The starting design is an 86-residue helical minibinder that rests its first and third helices against its target, Glutaredoxin 3.

Target sequence: MANVEIYTKETCPYCHRAKALLSSKGVSFQELPIDGNAAKREEMIKRSGRTTVPQIFIDAQHIGGCDDLYALDARGGLDPLLK

Starting design: SIRELLRKARDFIRDALRVYFEVMADPSLSRRDKREVREAMRFLTNFKERVMRRVRRYPGLSREEEEKVDDLMESLEEMEHVVRHR

Every structure here is a prediction, and every verdict on binding is computed from those structures rather than measured.

The site consists of a target loop carrying Glu10 and Thr11, followed by a helix that presents Pro13, Tyr14, His16, Arg17 and Ala20. On the binder's first helix, Arg10 and Arg14 form salt bridges with the target's Glu10, while Asp11 sits close to that same negative charge. Further along, Ile13 lies against the target's Thr11, Leu17 covers its Thr11, Pro13 and His16, and Phe21 meets its His16, Arg17 and Ala20.

On the binder's third helix, Ser75 hydrogen-bonds to the target's Thr11, including its backbone. Glu78 rests on the target's Pro13 and Tyr14, and Val82 also touches that tyrosine.

What does H81W, which enlarges a ring on the binder's third helix, do to the complex? It is predicted to be neutral. His81 only grazes the target's Tyr14, and tryptophan does no more, although the binder's Arg86 now touches the target's Arg17. A larger aromatic surface presumably has little to offer from a position so far out on the rim. The starting design remains the incumbent, the best design so far and the one on which the next trial builds.

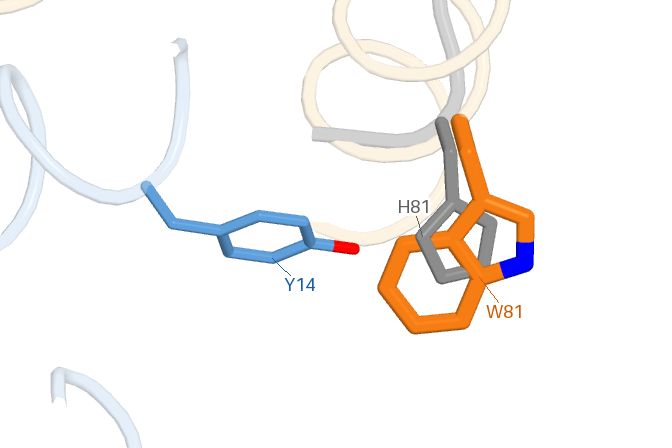
H81W beside the target's Tyr14, with the old side chain in gray, the new one in orange and the target in blue. Each close-up shows one of several predicted models, with close polar atoms joined by dashes; the discussion ignores those that don't recur across predictions.

What if E78Q removes a negative charge from the same helix? This design ranks higher and becomes the incumbent. Gln78 lies on the target's Pro13 and Tyr14 just as glutamate did. New contacts appear nearby: the binder's Met79 reaches the target's Pro13, while its Val82 touches the target's Arg17 and its Arg86 makes a backbone hydrogen bond with that arginine.

Glutamine has nearly the shape of glutamate, so charge is the likely difference. A carboxylate is costly to draw out of water against a proline and an aromatic ring, and a neutral amide may let the helix settle more comfortably.

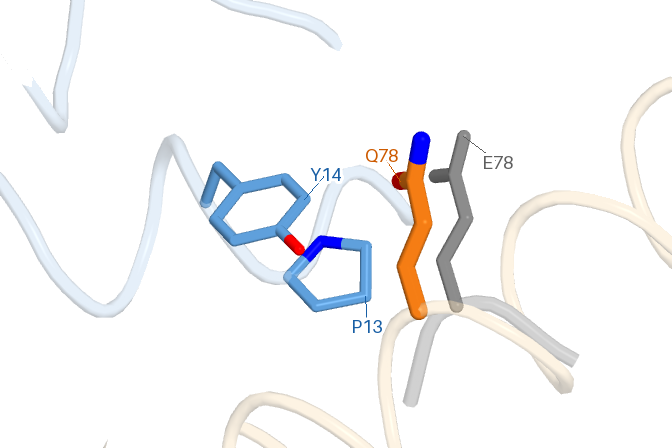
E78Q with the target's Pro13 and Tyr14.

How does the binder respond to S75M+R86Y, one substitution in the third helix and one at the end of the chain? The pair is predicted to be strongly deleterious, and both are discarded. The variant cannot be placed reliably on the target, so only the old contacts can guide us. Methionine cannot reproduce the hydrogen bonds from Ser75 to the target's Thr11, and it needs much more room. That is a plausible cause, but Arg86 also had a hydrogen bond, with the target's Arg17, and this trial cannot separate the two changes.

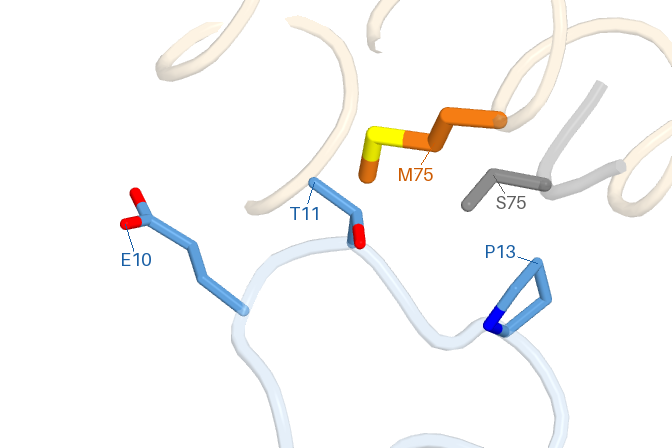
S75M with the target's Glu10, Thr11 and Pro13.

What happens when L17F puts an aromatic ring in the middle of the first helix? The substitution is predicted to stabilize the complex greatly, and it joins Gln78 in the incumbent. Phe17 meets the same target residues as leucine: Thr11, Pro13 and His16. Around it, the binder's Phe21 trades the target's Ala20 for Pro13, and the binder's Val82 loses some contact.

Since the partners of position 17 are unchanged, the gain probably comes from how well it fits them. Flat aromatic rings sit well against proline and histidine, and phenylalanine may fill this space more snugly than leucine does.

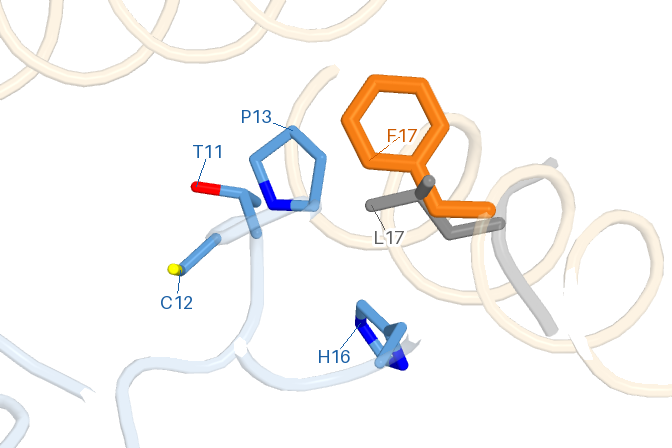
L17F with the target's Thr11, Cys12, Pro13 and His16.

Does it matter if V37A+V82I trims one valine in the second helix and extends another in the third? The combination ranks higher, and both substitutions are carried forward. The binder's position 37 has no lasting contact with the target as either valine or alanine. At position 82, valine touched only the target's Tyr14, whereas isoleucine, one carbon larger, also reaches Pro13. This added nonpolar contact is the more visible explanation. Alanine favors helices, however, and could help indirectly, so neither substitution can take the credit alone.

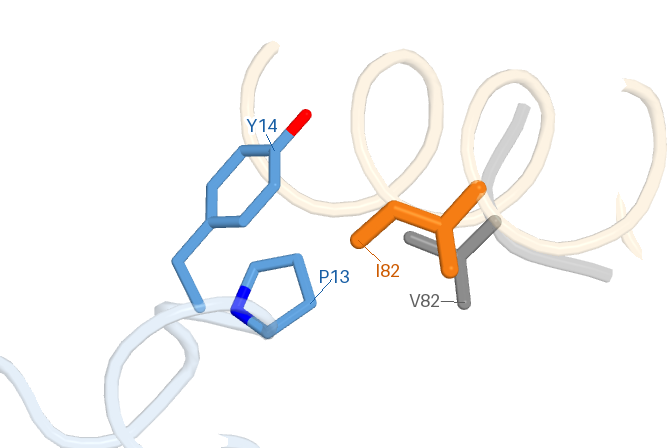
V82I with the target's Pro13 and Tyr14.

What follows when I13Q makes a nonpolar position on the first helix polar? The design ranks far lower, and the incumbent keeps Ile13. Glutamine still lies against the target's Thr11, but the binder's Ser75 loses its hydrogen bond to that threonine's backbone. The compact, branched isoleucine may help hold the threonine where the serine can reach it. A substitution on one helix can thus disturb a contact made by another.

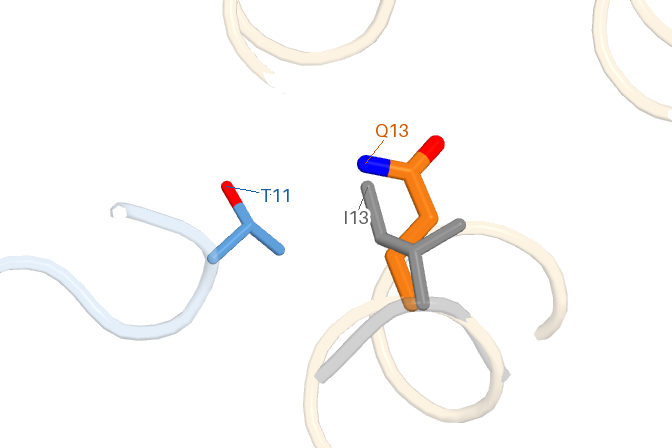
I13Q with the target's Thr11.

And if F17D swaps a ring on the first helix for a short acid? It is predicted to destabilize the complex severely, so Phe17 stays. Asp17 does find partners, touching the target's Pro13, hydrogen-bonding to His16 and forming a salt bridge with Arg17. But it gives up the target's Thr11, the binder's Phe21 slips off Pro13, and the binder's Asp71 comes close to the like-charged Asp35 of the target. The new polar bonds apparently cannot repay the lost packing and the cost of burying a charge.

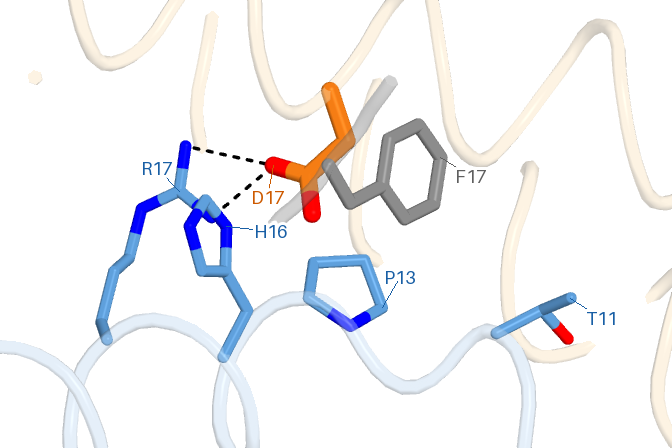
F17D with the target's Thr11, Pro13, His16 and Arg17.

What about F17N, with an amide of much the same size as that acid? This one is predicted to be neutral, leaving the incumbent in place. Asn17 hydrogen-bonds to the backbone of the target's Thr11 and rests on His16, which the binder's Arg18 now touches too.

So position 17 does not strictly need a ring, and a well-placed hydrogen bond seems able to stand in for some packing. The binder's Asp71 approaches the target's Asp35 here as well, so that repulsion is unlikely to explain the aspartate result alone. The charge at position 17, or its loss of contact with the target's Thr11, is a better candidate.

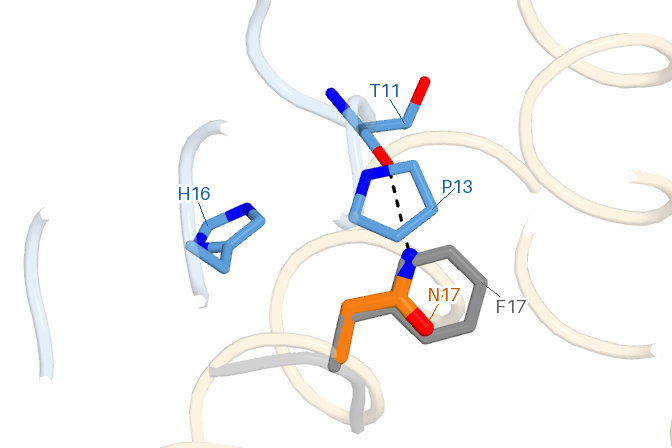
F17N with the target's Thr11, Pro13 and His16.

How much difference does R18M make, one residue further along? The variant ranks far below the incumbent and is set aside. In the incumbent, Arg18 merely brushes the target's His16, yet with methionine no dependable binding arrangement emerges. The contacts do not explain so large an effect.

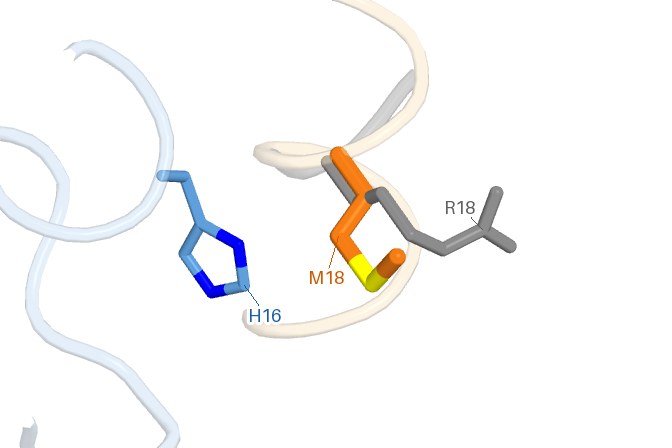
R18M near the target's His16, with the variant laid onto the earlier design's pose.

What does I82L change by moving a branch point on the third helix? The ranking is about level, and Ile82 is retained. Leucine covers the target's Pro13 and Tyr14 as isoleucine does, which suggests that this spot is not particular about branching.

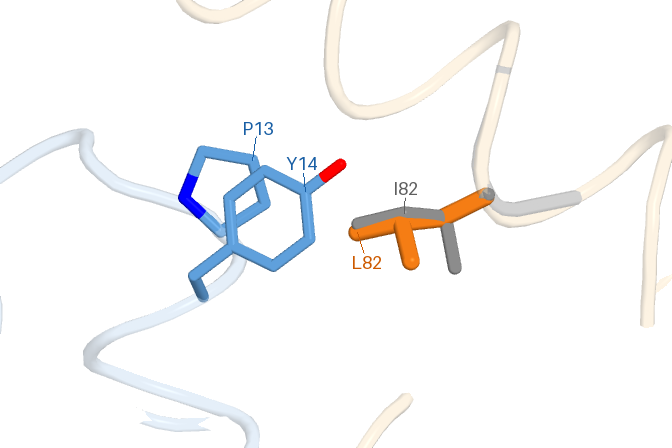
I82L with the target's Pro13 and Tyr14.

How does I82M fare, with a longer and unbranched side chain? It too is predicted to be neutral and is not adopted. Met82 keeps the target's Pro13 and Tyr14 and extends to Arg17, without a matching rise in rank. Covering the proline and tyrosine seems to be what counts, and three different nonpolar side chains manage it about equally.

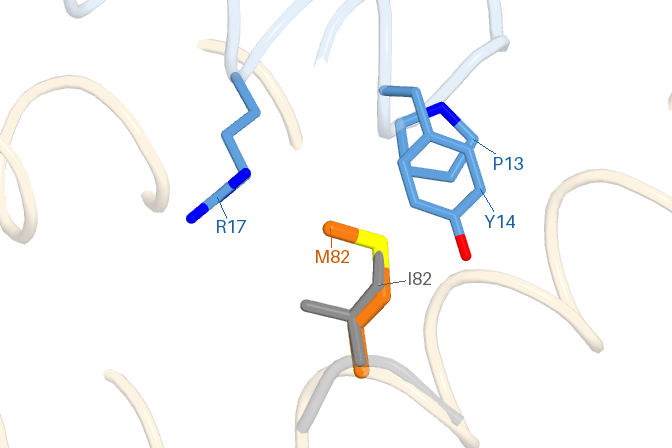
I82M with the target's Pro13, Tyr14 and Arg17.

What if F21I replaces the other phenylalanine on the first helix's binding face? The substitution is predicted to be highly deleterious, and the incumbent stands. Phe21 spans the target's Pro13, His16 and Arg17, while the isoleucine variant has no trustworthy placement. Isoleucine is nonpolar too, but it is shorter and branches close to the backbone, so it may be unable to bridge those residues.

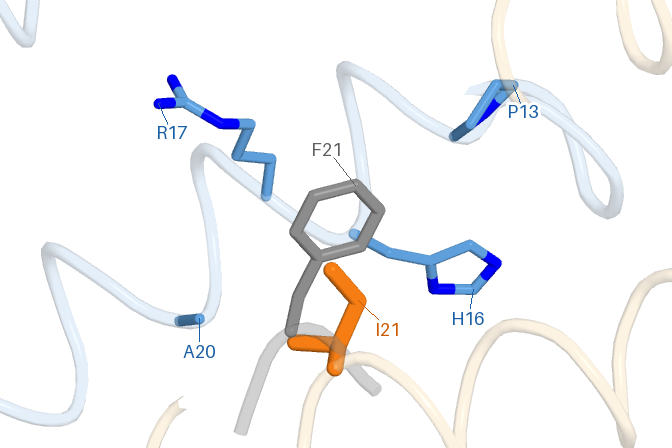
F21I with the target's Pro13, His16, Arg17 and Ala20.

Is the answer any different for F21L, which branches further out? It also ranks far lower and is dropped. Again the prediction fails to settle the binder on the target. Leucine suits helices well, so early branching cannot be the whole story. What both substitutions lack is a broad, flat ring to lay against the target's proline, histidine and arginine.

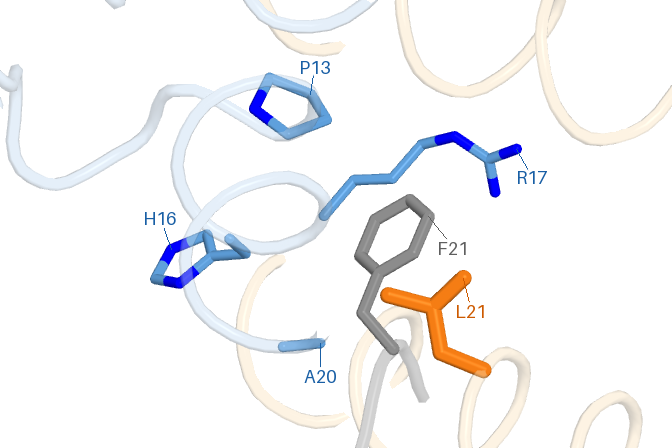
F21L with the target's Pro13, His16, Arg17 and Ala20.

What comes of R10I, which takes a positive charge off the first helix? The predicted effect is neutral, and the incumbent keeps Arg10. The arginine formed a salt bridge with the target's Glu10 and touched Thr11, whereas isoleucine simply leans on Glu10. Meanwhile the binder's Arg7 takes up a salt bridge with that glutamate, and its Leu72 meets the target's Thr11. These replacements probably offset the loss, so one particular salt bridge can be dispensable when another arginine is within reach.

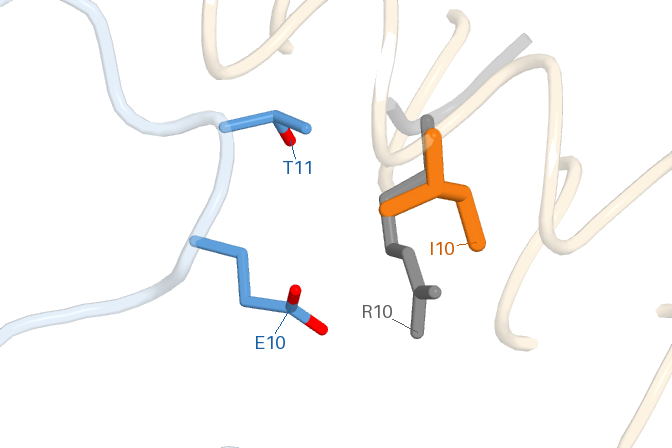
R10I with the target's Glu10 and Thr11.

Where does F21T, a small side chain with a hydroxyl, leave the design? It is predicted to destabilize the complex sharply, and Phe21 is kept. As with isoleucine and leucine, no convincing bound structure results. Threonine offers still less surface to the target's Pro13, His16 and Arg17, and all three results fit a need for the ring's reach and shape.

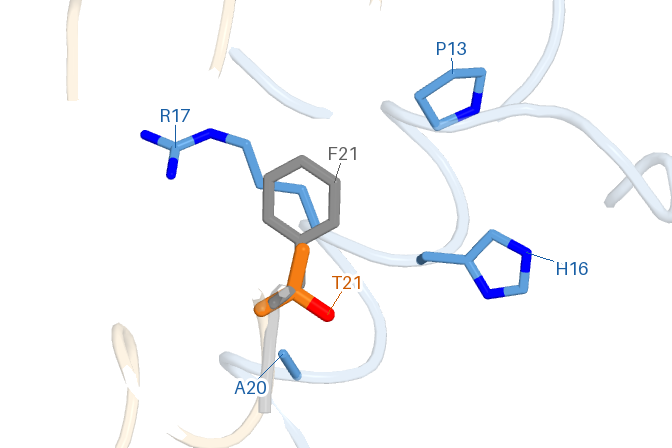
F21T with the target's Pro13, His16, Arg17 and Ala20.

What happens when two first-helix substitutions are combined in I13Q+Y20F? The pair ranks far lower, and neither is adopted. Gln13 now makes only a glancing contact with the target's Thr11, and the salt bridge from the binder's Asp71 to the target's Lys9 disappears. The binder's position 20 has no consistent target contact with either ring. I13Q alone already caused a large drop, so it is the likely cause here, and Y20F evidently does not rescue it.

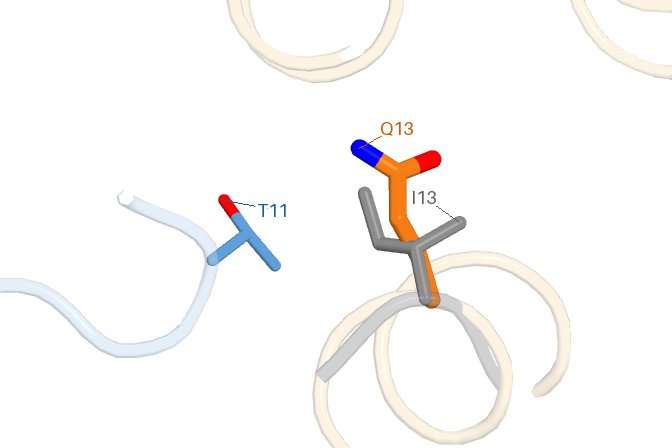
I13Q, from the I13Q+Y20F variant, with the target's Thr11.

The best design overall is therefore L17F+V37A+E78Q+V82I, which ranks far higher than the starting design and has a confidently predicted interface.

Final design: SIRELLRKARDFIRDAFRVYFEVMADPSLSRRDKREAREAMRFLTNFKERVMRRVRRYPGLSREEEEKVDDLMESLEQMEHIVRHR

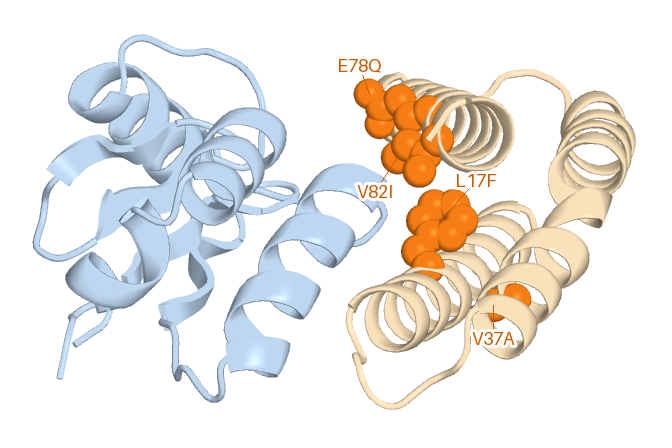
The whole final complex, with the target in pale blue, the binder in pale orange and the side chains that differ from the start as orange spheres.

So what does this target want from a binder? The predictions favor close, uncharged cover over the target's Thr11, Pro13, Tyr14 and His16. On the binder's first helix, that means phenylalanine at 21, nonpolar isoleucine at 13, and either phenylalanine or a hydrogen-bonding asparagine at 17. On the third helix, they favor neutral glutamine at 78 and isoleucine, leucine or methionine at 82. Ser75 looks worth keeping for its hydrogen bonds to the target's Thr11, although it was never changed alone.

At the edge, binder arginines complement the target's Glu10, though position 10 need not supply one, and tryptophan at 81 adds no predicted benefit. The predictions argue against an acid at 17 or 78, glutamine at 13, a smaller non-aromatic side chain at 21, and methionine in place of Arg18.